Interviewer: The target is a polymerase nucleotidyl transferase domain-containing protein from Pseudomonadota, with this sequence: MKPSVALAANREAIRRVVESHRARNARVFGSVIHGDDTEDSDLDILIDPTPETTLFDIGAIRHELLQLLGVPVDVLTPKALPEKFRATILAEAVPV

The starting binder is an antibody Fv, numbered sequentially along each chain: VH: QVELVQSGAEVKKPGESLKISCKGSGYGFLNYLLGWVRQAPGKGLEWMGIIDFILSEARYSPSFQGQVTISADKSISTAYLQWSSLKASDTAMYYCATIGGSSLAIVYWGQGTLVTVSS VL: DIALTQPASVSGSPGQSITISCTGTSSDIGGNDKVSWYQQHPGKAPKLMIYDVSKRPSGVSNRFSGSKSGNTASLTISGLQAEDEADYYCSSIDFSLDAIVFGGGTKLTVL

Folding the sequences together gives this model.
């Protein structure tokens, strides 16, 4: 299944998973927003942590999204984006 | 689904360095947090720390902060535990394991790497 | 640093029920439902028996049950069998330490 198809079918569920683990503002970036994703592509999700968000929260988000969608999911924060591309990715990311 | 294979047993002397590895495979492996657990001979389980492959970020329990380095190479699905100078008290079984789901339970465990540090 | 308190040993006869306690604080057991129990036979890696206080993974016998009250979690094994003889560890999450914490372990002997 392409990540773009999994996203389209599950937008509200994705937002709920993210928010249930003390994060907010779920967005997509990468091949899905450029329309060139394949069945081998990951779904790239960007989230905003709160001051209380831990690595355990982020790990739980990834695991639950993998189970929900059945496709590999990259869950990143702005800090984890490569510095060279951070501003561009933040500007291009689209709300889930 | 996830399988973890650890590097082989090590016999070392105090003061030597060591890097042991944990290679994962299976659907969605890189999406799990990968943790390290120590068990000294005849003793209980001790949490050492975790690494997030996607964020390239490690966290350590207070007891192990500054004592070991947890690292990873995402391109080969491998996590590492490393000492710069081993002590006899580092003699233990070391497990890598995945932290899964919203339960944050430790679901998949490696077979363990026995590290023996003696003169 | 933070250890959960378990009895060092418990024993029971085949067919009986036993309970293993795991006491922590409001920062771990009392503060969330991320409580797990692990069984470890000699020379083997631990195996997850209970998660989220009371849930069993697929393949784990319904003779194993979990609960908690306040800062104390409990693992109950009913219909005790020889193969239940092992070490048992509880665990919780301490979100203030960003860490998993384990109990000291309980050796279960089946007499």
């Amino acid at each position: 299944m392409k990540p773009s198809v999994a996203l389209a079918a599950n937008r509200e569920a994705i937002r709920r998973v993210v928010e249930s683990h003390r994060a907010r503002n779920a967005r997509v970036f990468g091949s899905v927003i450029h329309g060139d994703d394949t069945e081998d592509s990951d779904l790239d999700i960007l989230i905003d942590p709160t001051p209380e968000t831990t690595l355990f929260d982020i790990g739980a988000i990834r695991h639950e999204l993998l189970q929900l969608l059945g496709v590999p999911v990259d869950v990143l924060t702005p800090k984890a984006l490569p510095e060279k591309f951070r501003a561009t990715i933040l500007a291009e990311a689209v709300p889930v | 689904q996830v399988e973890l294979v650890q590097s082989g047993a090590e016999v070392k002397k105090p003061g030597e360095s060591l890097k042991i590895s944990c290679k994962g495979s299976g659907y969605g492996f890189l999406n799990y947090l990968l943790g390290w657990v120590r068990q000294a001979p005849g003793k209980g389980l001790e949490w050492m720390g975790i690494i997030d492959f996607i964020l390239s970020e490690a966290r350590y329990s207070p007891s192990f902060q500054g004592q070991v380095t947890i690292s990873a190479d995402k391109s080969i699905s491998t996590a590492y535990l490393q000492w710069s100078s081993l002590k006899a008290s580092d003699t233990a079984m070391y497990y890598c394991a995945t932290i899964g789901g919203s339960s944050l339970a430790i679901v998949y465990w490696g077979q363990g790497t026995l590290v023996t540090v003696s003169s | 640093d933070i250890a959960l308190t378990q009895p060092a040993s418990v024993s029971g006869s085949p067919g009986q029920s036993i309970t293993i306690s795991c006491t922590g604080t409001s920062s771990d057991i009392g503060g969330n439902d991320k409580v797990s129990w692990y069984q470890q036979h000699p020379g083997k890696a631990p195996k997850l028996m209970i998660y989220d206080v009371s849930k069993r993974p697929s393949g784990v016998s319904n003779r194993f049950s979990g609960s908690k009250s306040g800062n104390t979690a409990s693992l109950t094994i009913s219909g005790l069998q020889a193969e239940d003889e092992a070490d048992y560890y509880c665990s919780s999450i301490d979100f203030s330490l960003d860490a998993i914490v384990f109990g000291g372990g309980t050796k279960l002997t089946v007499l």

Where does it sit?

Designer: It covers a helix running from target L55 to E64, along with nearby loops and the strand around D74. These structures and outcomes are all computed predictions, with no binding measurements behind them.

Interviewer: How does the first candidate, light D98I in CDR-L3, fare?

Designer: It ranks lower than the start. The aspartate rests against target T54, and isoleucine adds a contact with F56, but heavy I99 loses its own contact there. Extra hydrophobic surface alone seems not to help.

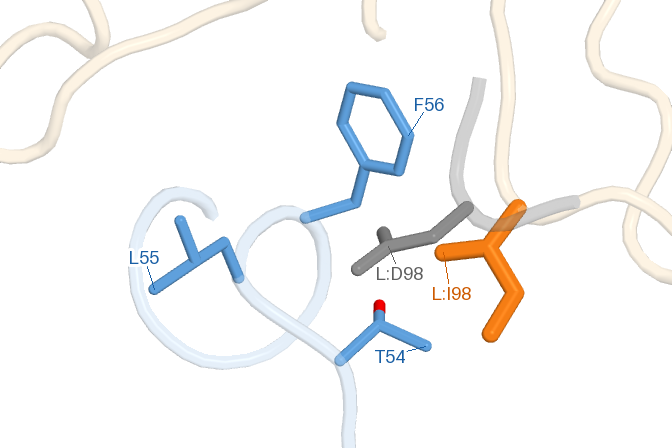
Light D98I, with the old side chain gray, the new one orange, and target T54, L55 and F56 blue. In every panel, a dashed line is a polar contact in that particular model; the description keeps to bonds found in a majority of the models.

Interviewer: What about heavy Y27L together with light D98I?

Designer: The pair ranks lower. In CDR-H1, the tyrosine touches target L66 and G70 and hydrogen-bonds to the backbone of G70 and V71, whereas leucine only meets P72. Light I98 again reaches target F56, but heavy I99 and light I100 let go of it, so either substitution could be responsible.

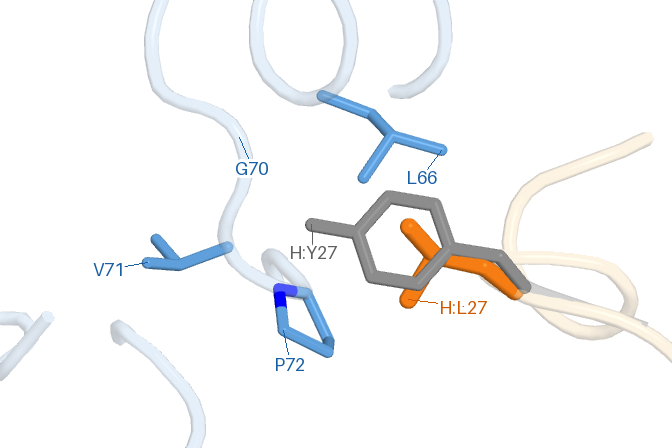
Heavy Y27L beside target L66, G70, V71 and P72.

Interviewer: And heavy L55G/I99L?

Designer: That also ranks lower. Heavy L55 in CDR-H2 nestles against target I58, L76 and A80, while glycine, lacking a side chain, hardly reaches the surface. Heavy 99 in CDR-H3 still meets target F56, so the glycine is the likelier cause.

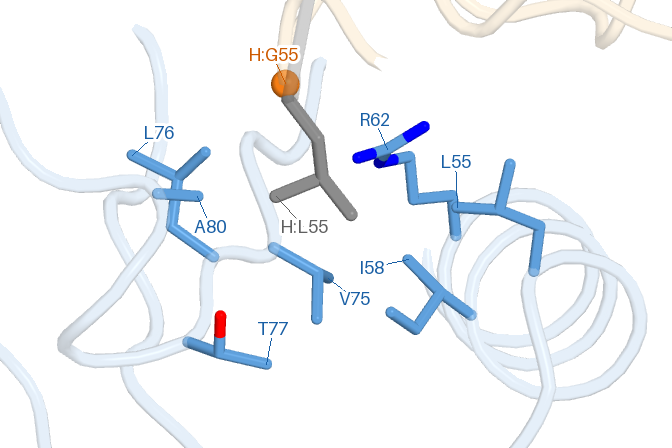
Heavy L55G near target I58, R62, L76 and A80.

Interviewer: What does light F95L do?

Designer: The ranking is about unchanged, and the start remains the current lead. The phenylalanine lies against target R22, while leucine finds no lasting contact, which suggests the ring is dispensable.

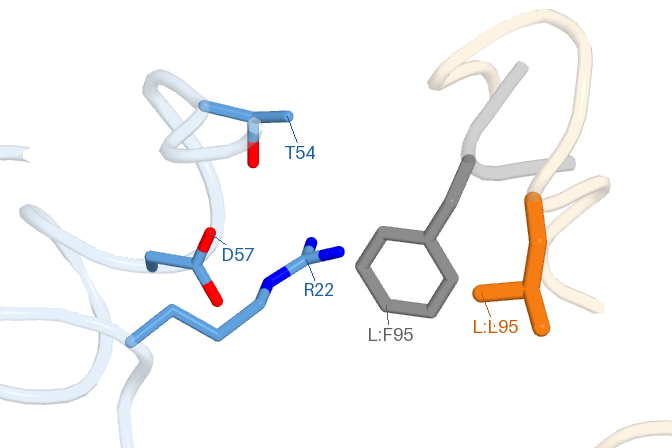
Light F95L with target R22, T54 and D57.

Interviewer: How about light D98E/A99V?

Designer: It ranks higher and becomes the current lead. Glutamate, one carbon longer than aspartate, keeps target T54, reaches F56 and hydrogen-bonds to the backbone of target L55. Light 99 only grazes target F56 before and after. Since isoleucine at light 98 reaches F56 without benefit, the hydrogen bond is a plausible explanation, though the valine may contribute.

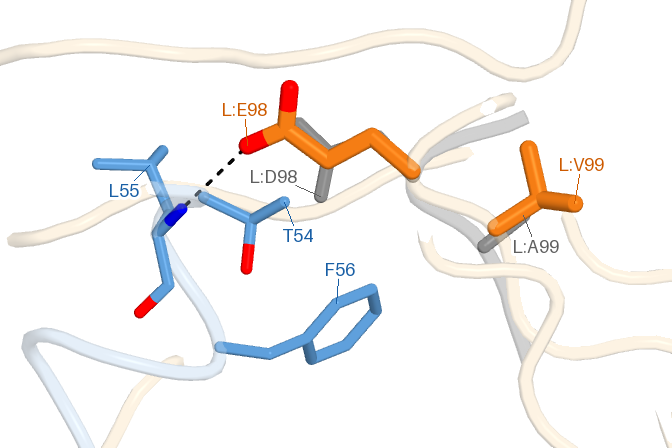
Light D98E/A99V beside target T54, L55 and F56.

Interviewer: What happens with heavy L104W in CDR-H3?

Designer: It ranks far lower. Leucine sits against target F56, and tryptophan keeps that contact, hydrogen-bonds to its backbone and reaches A60. Heavy L33 loses target G59, but that hardly explains such a drop. The large ring may fit poorly.

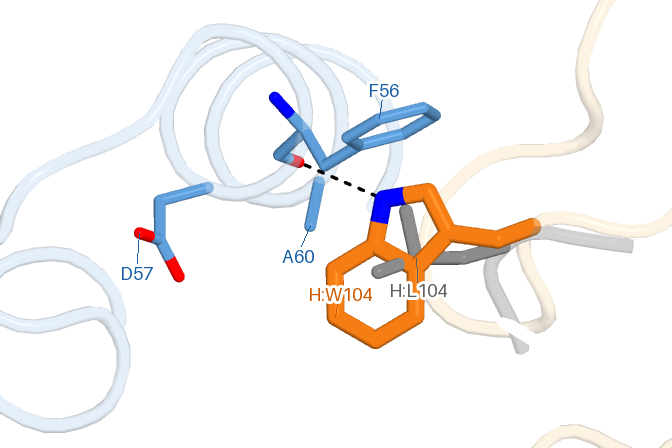
Heavy L104W with target F56, D57 and A60.

Interviewer: And heavy N31R in CDR-H1?

Designer: This candidate ranks higher and takes over as the current lead. Asparagine touches target R62 and hydrogen-bonds to the V73 backbone. Arginine does both and adds salt bridges to target D42 and D74, so its long, positive side chain appears to suit this acidic patch.

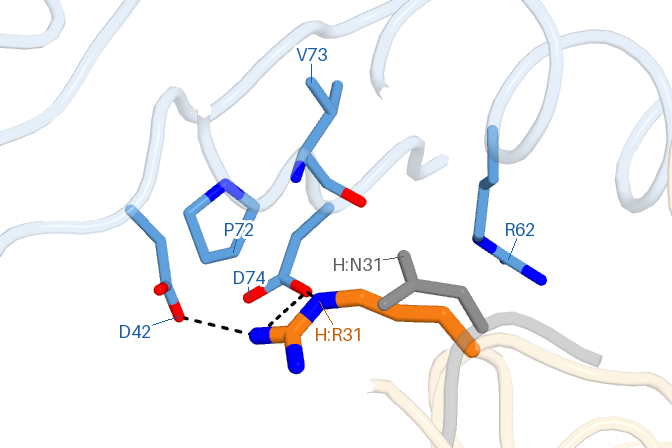
Heavy N31R among target D42, R62, V73 and D74.

Interviewer: What comes of heavy L33I/A58Y?

Designer: It ranks about level and is not kept. At heavy 33, isoleucine holds on to target L55 and trades F56 for G59, apparently an even exchange. Heavy 58 only brushes target L55 as either alanine or tyrosine.

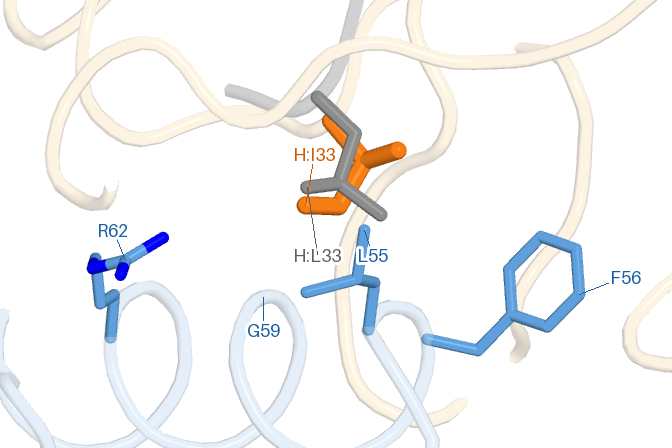
Heavy L33I near target L55, F56, G59 and R62.

Interviewer: How does heavy A105G with light I100R compare?

Designer: The ranking hardly moves, so the current lead stays. Heavy 105 has no stable target contact either way. Light I100 presses on target F56, whereas arginine merely skims it, and heavy I99 loses F56 too. The other side chains around that ring may suffice.

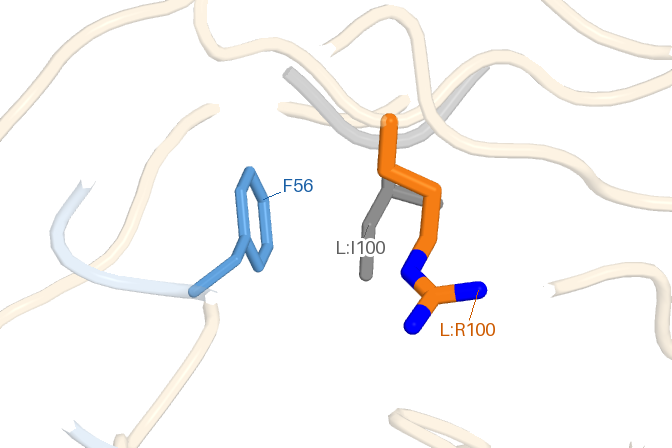
Light I100R beside target F56.

Interviewer: What about heavy D52I/R59N in CDR-H2?

Designer: It ranks far lower. Both original residues touch target L55, and heavy D52 forms a salt bridge with target R62, which isoleucine cannot make. That loss may matter, but the candidate cannot be placed reliably on the target, and the two effects cannot be separated.

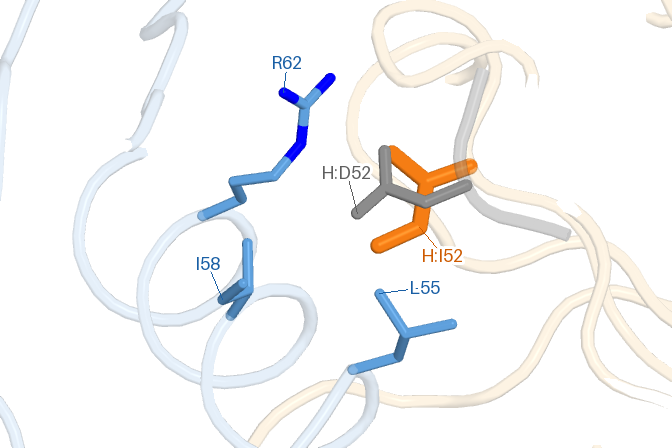
Heavy D52I with target L55, I58 and R62.

Interviewer: And heavy E57I, in the same loop?

Designer: That ranks lower. Glutamate and isoleucine both lie against target L55, so the local contacts don't explain it. Further away, heavy R31 loses its hydrogen bond to the target V73 backbone, which could signal a shift in fit.

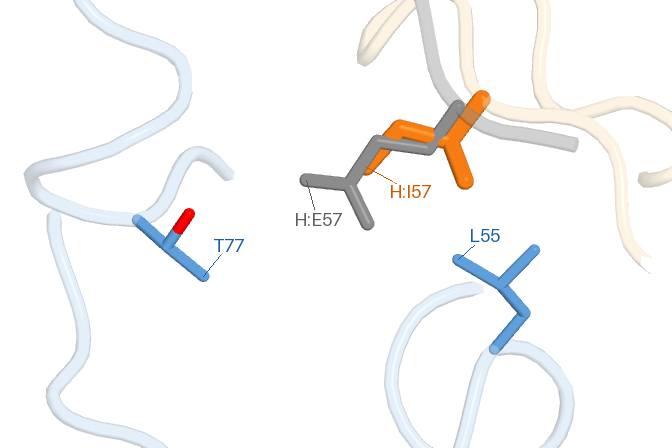
Heavy E57I near target L55 and T77.

Interviewer: Where does heavy R31S land?

Designer: It ranks lower than the current lead. Serine still touches target R62 but gives up the salt bridges to D42 and D74 and the hydrogen bond to V73. This supports the idea that reach and positive charge matter here.

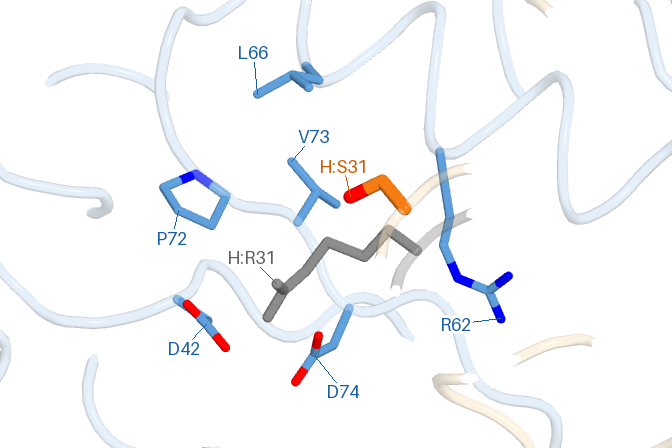
Heavy R31S among target D42, R62, V73 and D74.

Interviewer: What does heavy L33D/L55F do?

Designer: It ranks far lower. In the current lead, heavy L33 contacts target L55 and F56, and heavy L55 contacts target I58, L76 and A80. The new pose is too uncertain to read. Burying a charge among hydrophobic residues is usually costly, and phenylalanine might crowd its patch, but both explanations are conjecture.

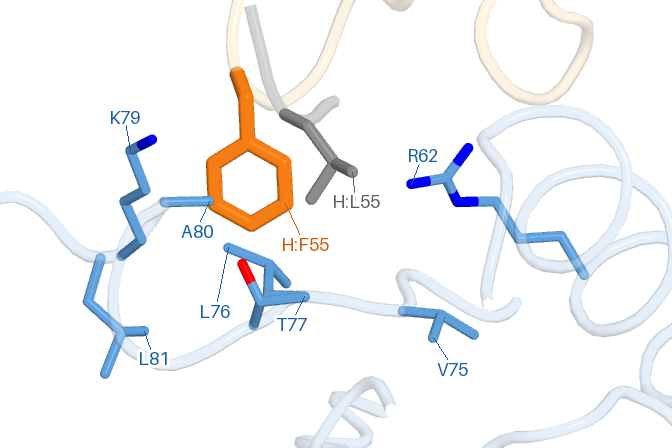
Heavy L55F, laid onto the earlier design's pose, near target R62, L76, K79 and A80.

Interviewer: How does heavy L104W fare now that heavy R31 is present?

Designer: It ranks lower. As before, tryptophan keeps leucine's contact with target F56 and adds a backbone hydrogen bond there and a contact with A60. Heavy S102 also gains a hydrogen bond to target E64. Those additions don't explain the result, but leucine is favored in both backgrounds.

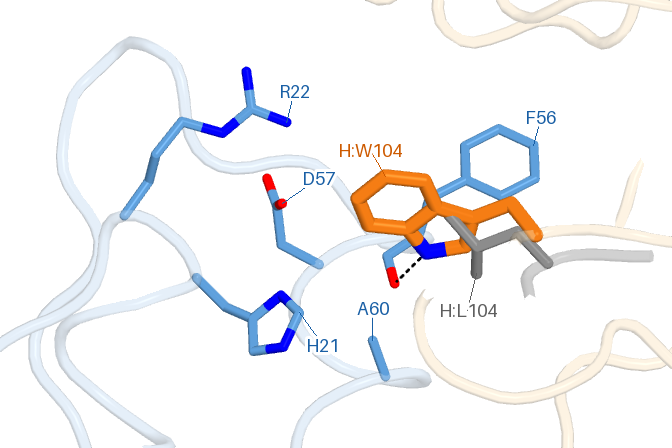
Heavy L104W with target R22, F56, D57 and A60.

Interviewer: And heavy R31F with light F95Y?

Designer: This pair ranks lower too. Phenylalanine at heavy 31 lies against target R62, P72 and V73, but cannot form arginine's salt bridges. Tyrosine at light 95 preserves the contact with target R22, so the lost charge is the likelier cause.

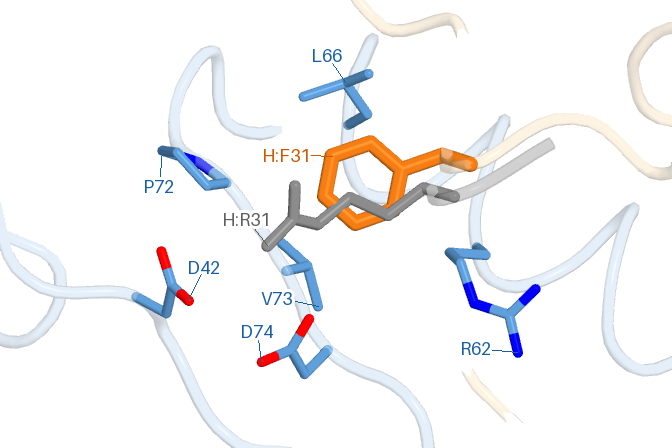
Heavy R31F among target D42, R62, P72, V73 and D74.

Interviewer: What about heavy Y27L/I54L?

Designer: It ranks higher, and both substitutions are kept. By now heavy Y27 only grazes target L66 and P72, so it may have less to lose than at the start. Leucine there makes no lasting contact. At heavy 54, leucine retains target R62 and D74 but drops L76. The contacts don't explain the gain, and neither substitution can be credited alone.

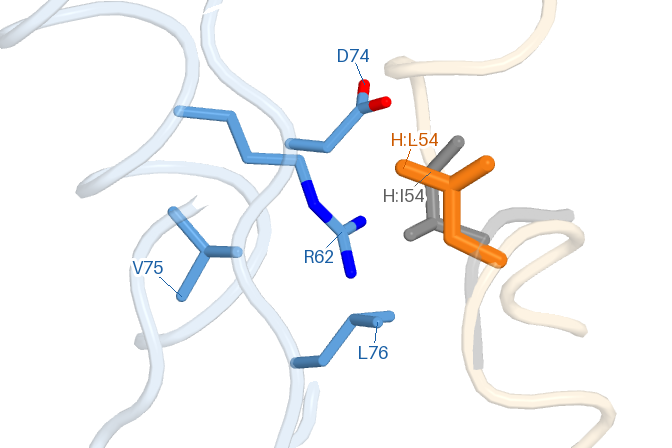
Heavy I54L beside target R62, D74, V75 and L76.

Interviewer: Which design is best overall?

Designer: That one, carrying heavy Y27L/N31R/I54L and light D98E/A99V. It ranks far higher than the start and has a confidently predicted interface. Its sequence is: VH: QVELVQSGAEVKKPGESLKISCKGSGLGFLRYLLGWVRQAPGKGLEWMGIIDFLLSEARYSPSFQGQVTISADKSISTAYLQWSSLKASDTAMYYCATIGGSSLAIVYWGQGTLVTVSS VL: DIALTQPASVSGSPGQSITISCTGTSSDIGGNDKVSWYQQHPGKAPKLMIYDVSKRPSGVSNRFSGSKSGNTASLTISGLQAEDEADYYCSSIDFSLEVIVFGGGTKLTVL

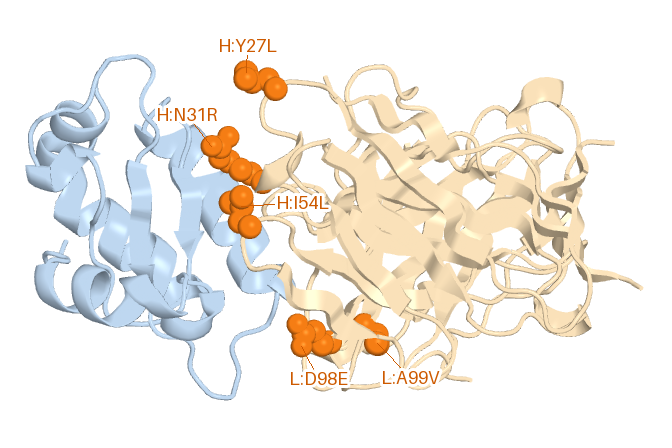
The whole final complex, with the target pale blue, the binder pale orange and the side chains that differ from the start as orange spheres.

Interviewer: So what does this target want from a binder?

Designer: The predictions favor a hydrophobic center with charged partners around it. Heavy L33 and I50 cover target L55 and F56, with heavy W47, I99 and L104 and light I93 and I100 also surrounding F56. Heavy L55 covers the patch formed by target I58, L76 and A80.

Around that center, the best-supported preference is arginine at heavy 31, facing target D42 and D74. Paired substitutions also point to aspartate at heavy 52 for target R62, and to glutamate at light 98 for the backbone of target L55. Light 95 and 100 appear more tolerant.

The predictions disfavor tryptophan at heavy 104, serine at heavy 31, and isoleucine at light 98 or heavy 57. Less certainly, they argue against aspartate at heavy 33, phenylalanine at heavy 31, and glycine or phenylalanine at heavy 55. They reward side chains of suitable size and charge more consistently than they reward added contacts.